# A nanobody against an MmcQ/YjbR family protein

A phenylalanine sits on a short loop, flanked by a histidine and an arginine. It marks the site studied here on an MmcQ/YjbR family DNA-binding protein from Amycolatopsis suaedae. All structures and outcomes below come from prediction rather than measurement, and real binding may differ.

Target sequence: MPTIDDVRDLSLALPDTTEGTHFRMPSFEVGGKHFAVVQKGKNRVLLYLAESDGRSAIAKDPQAVSESIRRDKWEGVWVDLSSVKAPTLKKLVTLAHKTKSG

Starting nanobody (VHH) sequence: QVQLVESGGGLVQPGGSLRLSCAASRSVSDFYYYGWYRQAPGKERESVASHNAYGDTFYADSVKGRFTISRDNAKNTVYLQMNSLKPEDTAVYYCTTALDAYSEESWGQGTQVTVSS

Structure prediction before any mutation:
């Protein structure tokens, strides 16, 4: 089972990534943009994927990956660390990083 | 932009309680983030309690177990319940909010809390 520490390690291994906080939640940023935000209390990570990529990820792993929509706008996907497989998590973190990279 | 007005401050003895209110100019259910900060004379402003749109609540270590943040959507109001007050809790308390993840925080003008014998 991947952990919050695994999200941190995967994120910081990617180019030009910095660790920060986003309204008191741990966050990982590239180019000043957060691509991953950790919700410790629910053991999940918000990954800022483009909608098409997010929908594809949900279809492939609906048990672990769900939509995040705030005020009727696509935000990204929640990845449940209790359910997701490590290779899937790595793929999605990498994709979120690419999405926010210039 | 959100207008915030704090109230409920005052003078209280050590061990006492106060409930701060923060009236908002728009629905508090829309807030991405809301919180309370405080500033004592000669000190930097510090975060006391906060709540985000994903359901996380945070407290400063110095107030854990004594203070509770909450909201009442029907009244468009955010609260800070302060119990077991200590002289070191003496400060001006400010309410703050952000409507969205990238919005600048809006701040109230503050309410004075004084804890003294």
């Amino acid at each position: 089972m991947p952990t919050i520490d695994d999200v941190r390690d995967l994120s910081l291994a990617l180019p030009d990534t910095t660790e920060g906080t986003h309204f008191r939640m741990p966050s990982f940023e590239v180019g000043g943009k957060h691509f991953a935000v950790v919700q410790k209390g629910k053991n999940r990570v918000l990954l800022y994927l483009a909608e098409s990529d997010g929908r594809s990820a949900i279809a492939k792993d609906p048990q672990a990956v769900s939509e995040s929509i705030r005020r009727d706008k696509w935000e990204g996907v929640w990845v449940d660390l209790s359910s997701v497989k490590a290779p899937t998590l790595k793929k999605l973190v990498t994709l979120a990083h690419k999405t926010k990279s210039g | 932009q959100v207008q915030l007005v704090e109230s409920g401050g005052g003078l209280v003895q050590p061990g006492g309680s106060l409930r701060l209110s923060c009236a908002a100019s728009r629905s508090v259910s829309d807030f991405y983030y809301y919180g309370w900060y405080r500033q004592a004379p000669g000190k930097e402003r510090e975060s006391v309690a906060s709540h985000n749109a994903y359901g996380d609540t945070f407290y400063a270590d110095s107030v854990k177990g004594r203070f509770t943040i909450s909201r009442d959507n029907a009244k468009n109001t955010v609260y800070l319940q302060m119990n077991s007050l200590k002289p070191e809790d003496t400060a001006v308390y400010y309410c703050t909010t952000a409507l969205d993840a990238y919005s600048e925080e809006s701040w109230g003008q503050g309410t004075q809390v004084t804890v003294s014998s």

Numbering runs sequentially along each chain, without an antibody scheme. Every mutation is in the binder. Each round is built on and compared with the reference, the best design so far.

## CDR2 and the surrounding loops

Problem: What happens when Tyr54 goes to Phe and Ala98 to Lys?

Solution: Computed binding goes down. In CDR2, Tyr54 packs against target Met25, Leu46, Glu75 and Trp78, with hydrogen bonds to Glu75 and, through backbone, Gln39. Phe lacks its hydroxyl, while Lys puts a charge where CDR3's Ala98 meets target Phe23. Either could matter, and the variant cannot be placed reliably.

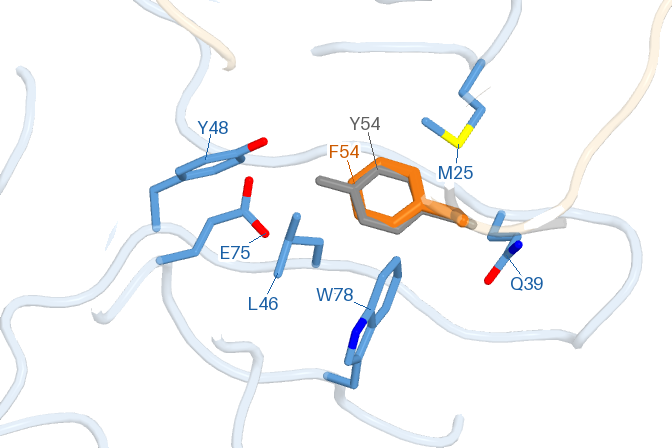
Tyr54 to Phe near target Met25, Glu75 and Trp78, with the old side chain gray, the new one orange and target residues blue. The close-ups each come from a single predicted structure, whose polar contacts are dashed; the text follows the consensus of the predictions, so the two can differ.

Problem: How does Phe58 to Lys fare alongside Asp100 to Asn?

Solution: The pair brings a predicted loss. Phe58 in CDR2 rests on target Arg24, and Asp100 in CDR3 forms a salt bridge with target Arg71. The binding pose becomes uncertain, perhaps because both mutations add net positive charge near arginines.

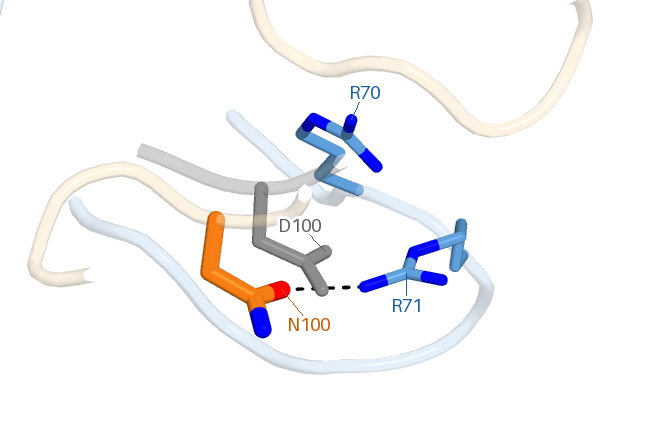
Asp100 to Asn beside target Arg70 and Arg71.

Problem: What does Arg26 to Tyr do in CDR1?

Solution: Computed binding holds about steady. A like-charge encounter with target Arg71 gives way to a hydrogen bond, but this apparently favorable exchange earns nothing, and Arg26 stays.

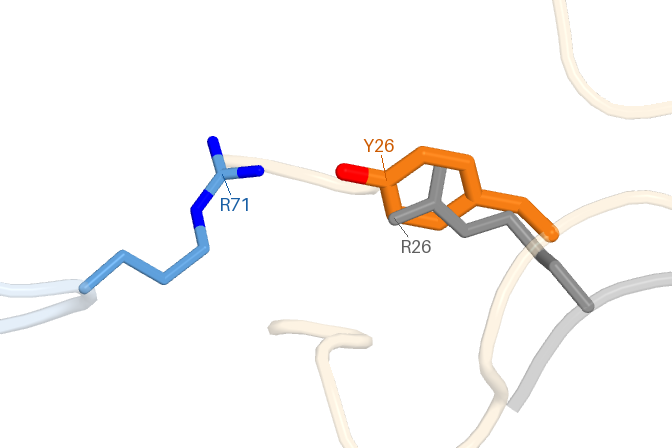
Arg26 to Tyr beside target Arg71.

Problem: What follows from Glu105 to Asp in CDR3?

Solution: It is predicted to diminish binding. Glu105 only grazes target Phe23, yet the shorter acid leaves no dependable pose. So faint a contact explains little.

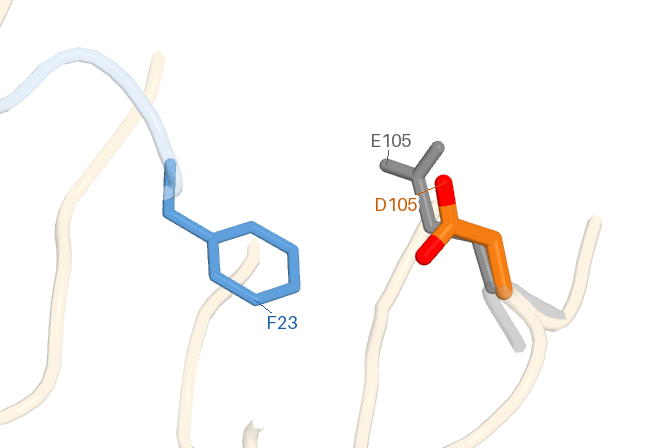
Glu105 to Asp near target Phe23, overlaid on the earlier design's pose.

Problem: What is the effect of Gly55 to Tyr in CDR2?

Solution: Computed binding falls. Gly55 just brushes target Gln39, and the variant has no settled placement. The loop may need a backbone shape that glycine adopts most easily.

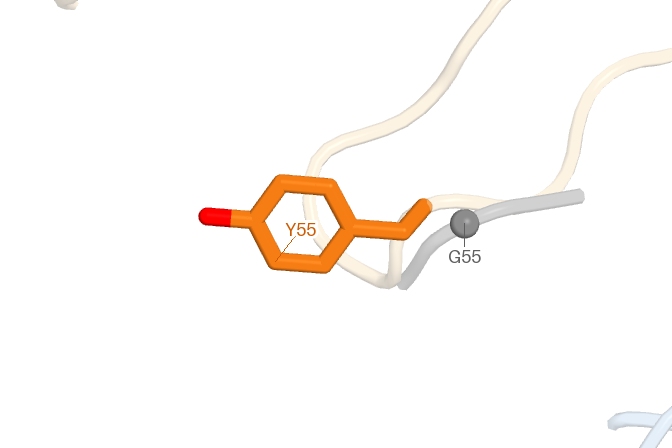
Gly55 to Tyr, with no target residue near enough to draw.

## Around the target's Phe23 and Arg24

Problem: How do Tyr33 to Arg and Phe58 to Val perform together?

Solution: They give a predicted loss. Tyr33 in CDR1 lies against target Phe23, and Phe58 against target Arg24. A long cation may suit this arginine-bearing loop poorly, but the pose is unresolved and neither mutation can be singled out.

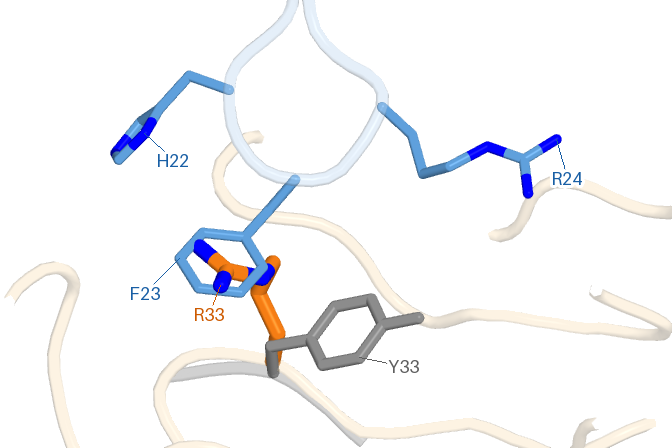
Tyr33 to Arg near target His22, Phe23 and Arg24, overlaid on the earlier design's pose.

Problem: And Ser50 to Arg in CDR2?

Solution: Computed binding drops. Ser50 lightly touches target Arg24, so an arginine here could bring both crowding and repulsion. No trustworthy pose emerges.

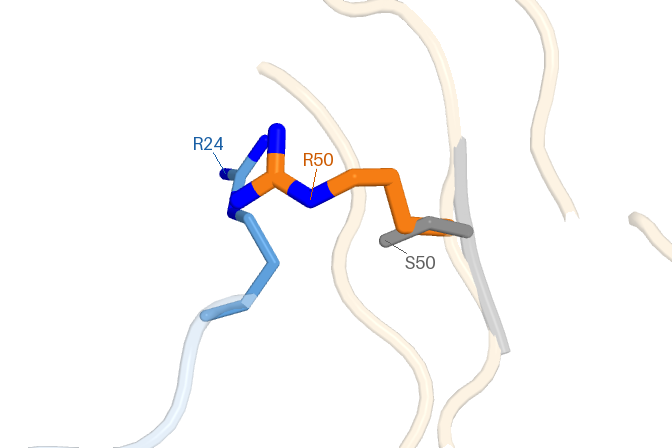
Ser50 to Arg near target Arg24, overlaid on the earlier design's pose.

Problem: What comes of Tyr32 to Asn with Asp100 to Glu?

Solution: The combination is predicted to diminish binding. In CDR1, Tyr32 hydrogen-bonds to target His22 and packs against it, Phe23 and Arg70. Asn offers less surface, and Glu might misalign the salt bridge to target Arg71. With the pose in doubt, the cause stays open, and the starting design remains the reference.

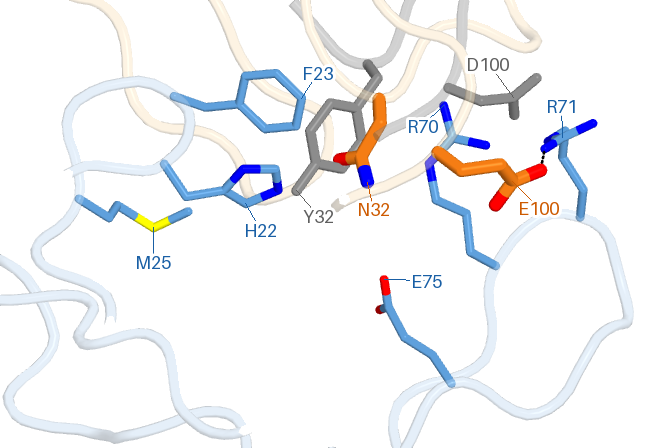
Tyr32 to Asn and Asp100 to Glu near target His22, Phe23, Arg70 and Arg71.

## CDR3 and the target's strands

Problem: What does Tyr102 to Asp do in CDR3?

Solution: Computed binding goes up, and this becomes the reference. Tyr102 packs against and hydrogen-bonds to target His34, whereas Asp keeps no consistent target contact. The contacts do not explain the gain.

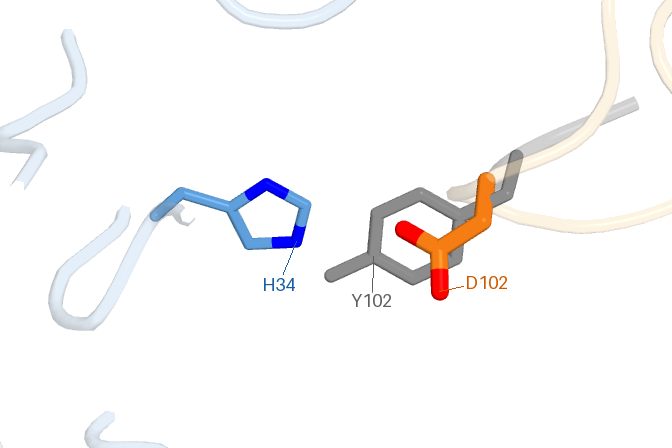
Tyr102 to Asp beside target His34.

Problem: How does the design respond to Phe58 to Asp and Ala101 to Ile?

Solution: The pair is predicted to boost binding, and both mutations carry forward. Asp58 still rests on target Arg24, now with a complementary charge. In CDR3, Ala101 only skims the surface, but Ile packs against target His22, His34, Val37 and Tyr48 and makes a backbone hydrogen bond to His22. Binder Asp102 also gains a hydrogen bond to target His34, while binder Leu99 leaves target Arg71. Charge matching and hydrophobic filling could each contribute.

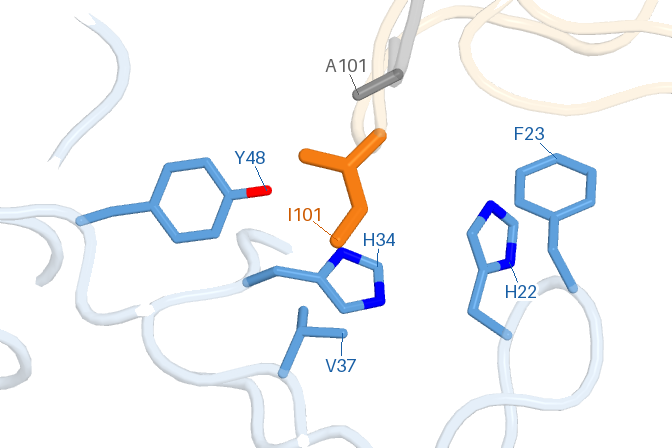
Ala101 to Ile among target His22, His34, Val37 and Tyr48.

## CDR1, CDR2 and their partners

Problem: What happens with Asp30 to Asn in CDR1?

Solution: The result is a predicted loss. Both residues pack against target Arg71 and make a backbone hydrogen bond to Arg70, and binder Arg26 even moves away from target Arg71. Losing a negative charge beside two arginines is the likeliest cause.

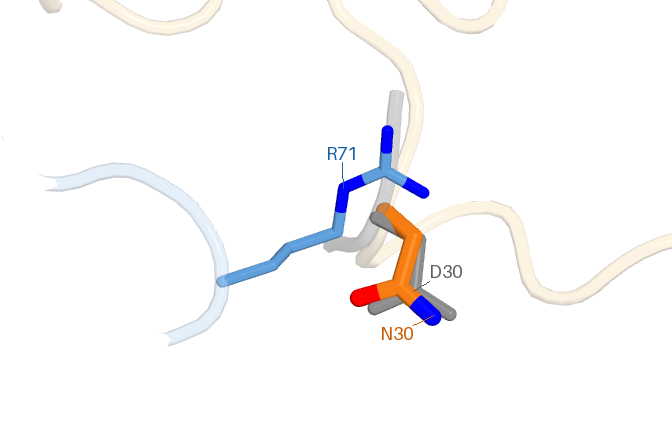
Asp30 to Asn beside target Arg71.

Problem: What do Asn52 to Ile and Tyr54 to Leu do in CDR2?

Solution: Computed binding goes down sharply, and no reliable pose remains. Asn52 leans on target Met25, while Tyr54 spans Met25, Leu46, Glu75 and Trp78. Leu has neither the ring nor the hydroxyl that can bond to target Glu75, although Ile52 may share the blame.

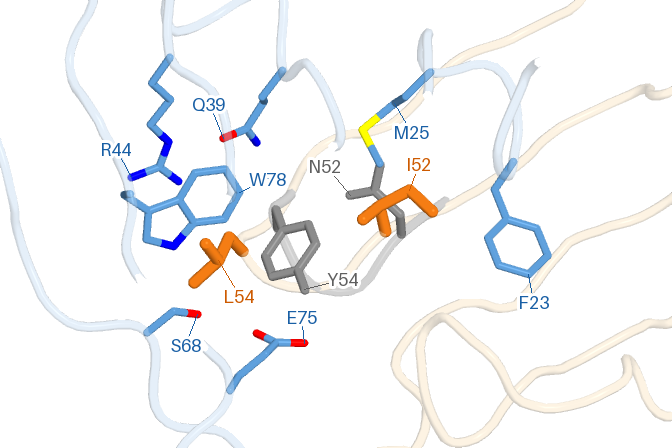
Asn52 to Ile and Tyr54 to Leu near target Met25, Gln39, Glu75 and Trp78.

Problem: How does Tyr33 to Gly turn out?

Solution: It brings a predicted gain and joins the reference. Position 33 nearly loses touch with target Phe23, and binder Glu105 stops packing there. However, binder Ser50 now packs against Phe23 and hydrogen-bonds to its backbone, and framework Ser47 gains a backbone hydrogen bond to target Arg24. Removing bulk seems to let the target loop settle closer.

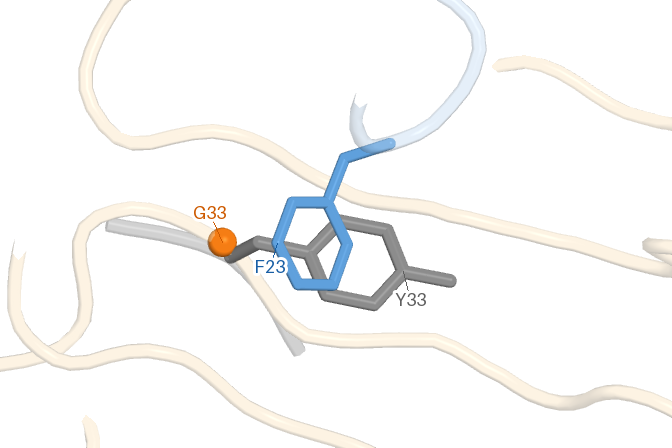
Tyr33 to Gly beside target Phe23.

Problem: What about Glu105 to Leu?

Solution: Computed binding is essentially unchanged, so Glu105 stays. Leu turns glancing contact with target His22 and Phe23 into packing against Phe23. Given the earlier Asp result, reach may matter more than charge here.

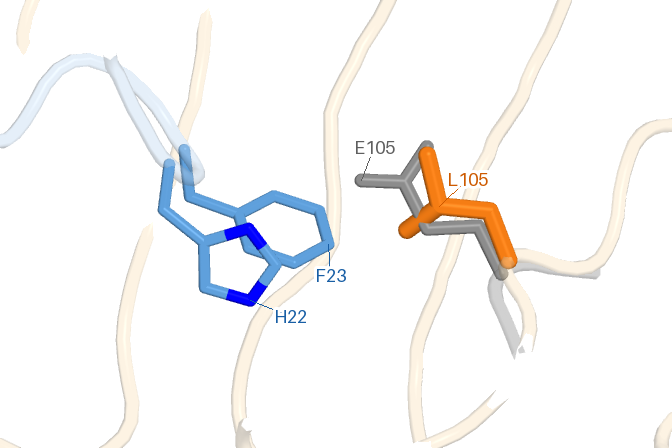
Glu105 to Leu near target His22 and Phe23.

Problem: What follows from Phe31 to Ser in CDR1?

Solution: Neither a gain nor a loss is predicted, and Phe31 is kept. Both side chains only brush target Arg70, which suggests a peripheral position. Binder Arg26 again parts from target Arg71 without benefit.

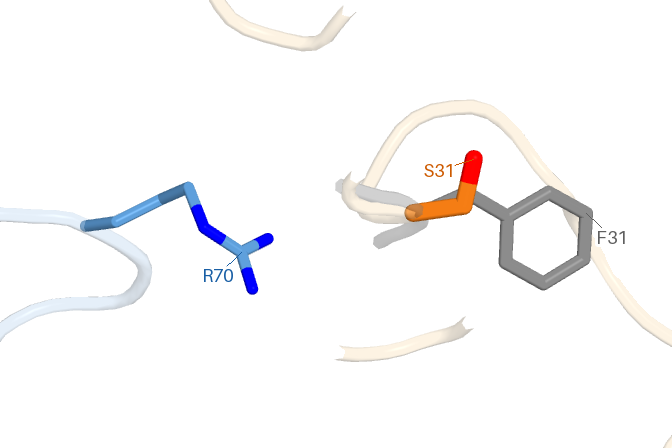
Phe31 to Ser near target Arg70.

Problem: What is the effect of Tyr32 to Phe?

Solution: Computed binding rises, giving a new reference. Tyr32 by now packs against target His22, Phe23, Met25 and Arg70 without a hydrogen bond. Phe keeps the His22 and Phe23 contacts, and binder Asp30 gains a backbone hydrogen bond to target Arg71. Shedding an unpaired hydroxyl may ease the fit.

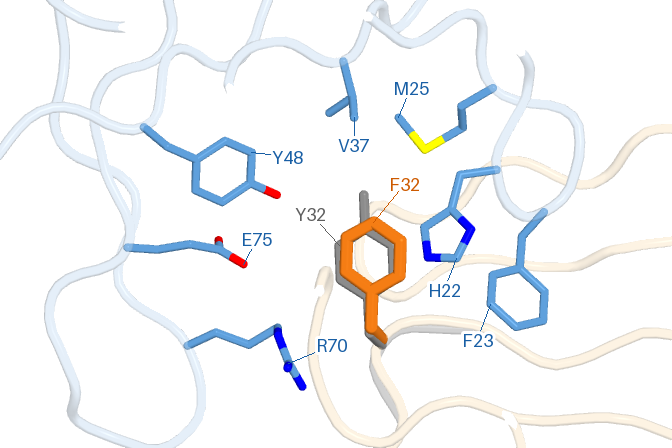
Tyr32 to Phe near target His22, Phe23, Met25 and Arg70.

## Across the three CDRs

Problem: How do Phe32 to Thr, Gly33 to Val and Asp102 to Trp fare together?

Solution: They are predicted to boost binding, and all three carry forward. Thr32 trades packing on target His22 and Phe23 for a hydrogen bond to Arg70, while compact Val33 packs against target Phe23.

Asp102 has by this point acquired hydrogen bonds to target His34, packing on Lys33 and a salt bridge with Lys100. Trp instead spreads over target His34, Phe35, Ala36, Leu46, Leu47 and Tyr48 and hydrogen-bonds to the Glu75 backbone.

Elsewhere, binder Ala53, Tyr54 and Thr96 gain contacts with target Arg70, Lys42 and Phe23, respectively. Binder Tyr54, Ala98 and Leu99 lose theirs with target Met25, Phe23 and Arg70. The indole's broad, largely hydrophobic footprint is a plausible contributor, but no mutation is isolated.

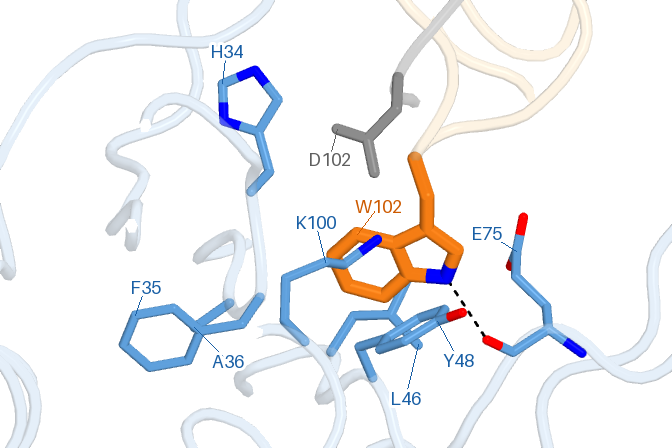
Asp102 to Trp near target His34, Phe35, Ala36, Leu46, Tyr48 and Glu75.

Problem: What does Ile101 to Ser do?

Solution: It causes a large predicted loss. Ile101 packs against target His22, Val37, Leu46 and Glu75, with a backbone hydrogen bond to His22. Small, polar Ser probably leaves this patch unfilled, and the variant has no credible pose. Ile101 stays.

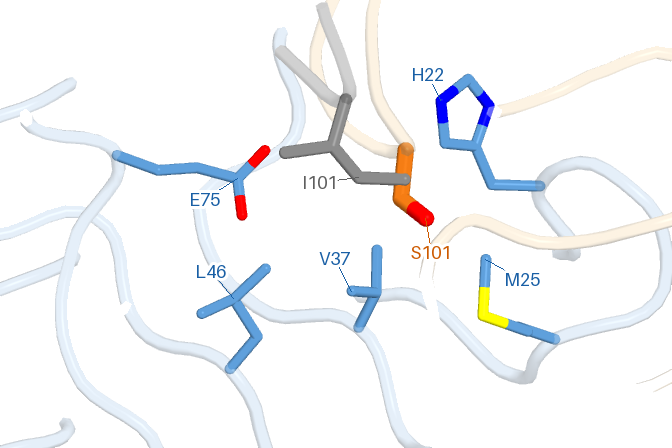
Ile101 to Ser near target His22, Val37, Leu46 and Glu75, overlaid on the earlier design's pose.

Problem: What happens when Ser50 goes to Pro?

Solution: Computed binding falls steeply. Ser50 packs against target Phe23 and Arg24 and hydrogen-bonds to the Phe23 backbone. Proline cannot donate that bond and may distort the binder's strand. Its placement is uncertain, and Ser50 is retained.

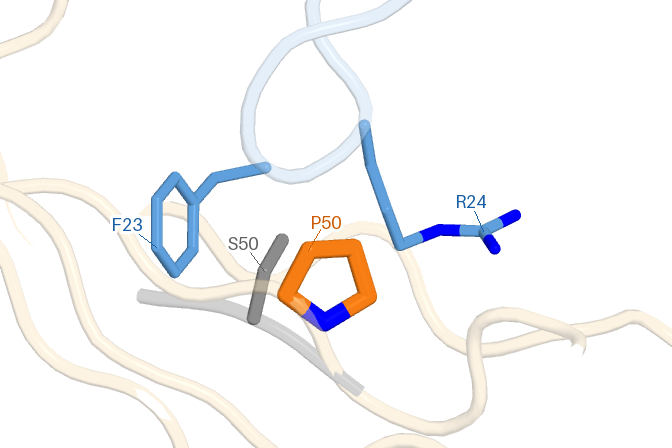
Ser50 to Pro near target Phe23 and Arg24, overlaid on the earlier design's pose.

## What the target wants

The best design overall carries Tyr32 to Thr, Tyr33 to Val, Phe58 to Asp, Ala101 to Ile and Tyr102 to Trp. Its interface is confidently modelled, with a large predicted gain over the start.

Best design sequence: QVQLVESGGGLVQPGGSLRLSCAASRSVSDFTVYGWYRQAPGKERESVASHNAYGDTDYADSVKGRFTISRDNAKNTVYLQMNSLKPEDTAVYYCTTALDIWSEESWGQGTQVTVSS

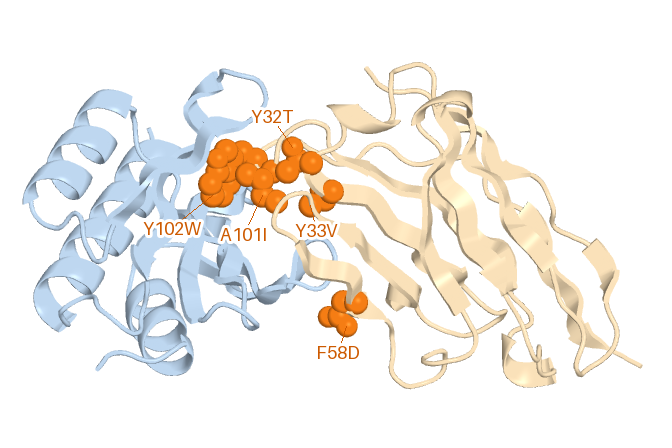
The final complex, with the target pale blue, the binder pale orange and side chains that differ from the start as orange spheres.

The predictions favor hydrophobic bulk from CDR3 against the target's strands: Ile101 at target His22, Val37 and Leu46, and Trp102 across target His34 to Ala36 and Leu46 to Tyr48. Ile101 is supported by a single mutation, whereas Trp102 arrives only in combination.

Around target Phe23 and Arg24, they favor small binder side chains, with Gly or Val at 33 and hydrogen-bonding serines at 47 and 50. Acids suit the target's arginines: in the final model, binder Asp30 forms a salt bridge with Arg71 and binder Asp58 with Arg24, while binder Thr32 hydrogen-bonds to Arg70. Binder Tyr54, against target Glu75 and Trp78, appears worth keeping, though it is never mutated alone.

The predictions disfavor added positive charge near target Arg24, neutralizing binder Asp30, and shortening binder Ile101 to Ser or Glu105 to Asp. They also argue against a bulky replacement for binder Gly55 and against Arg or Pro at binder position 50.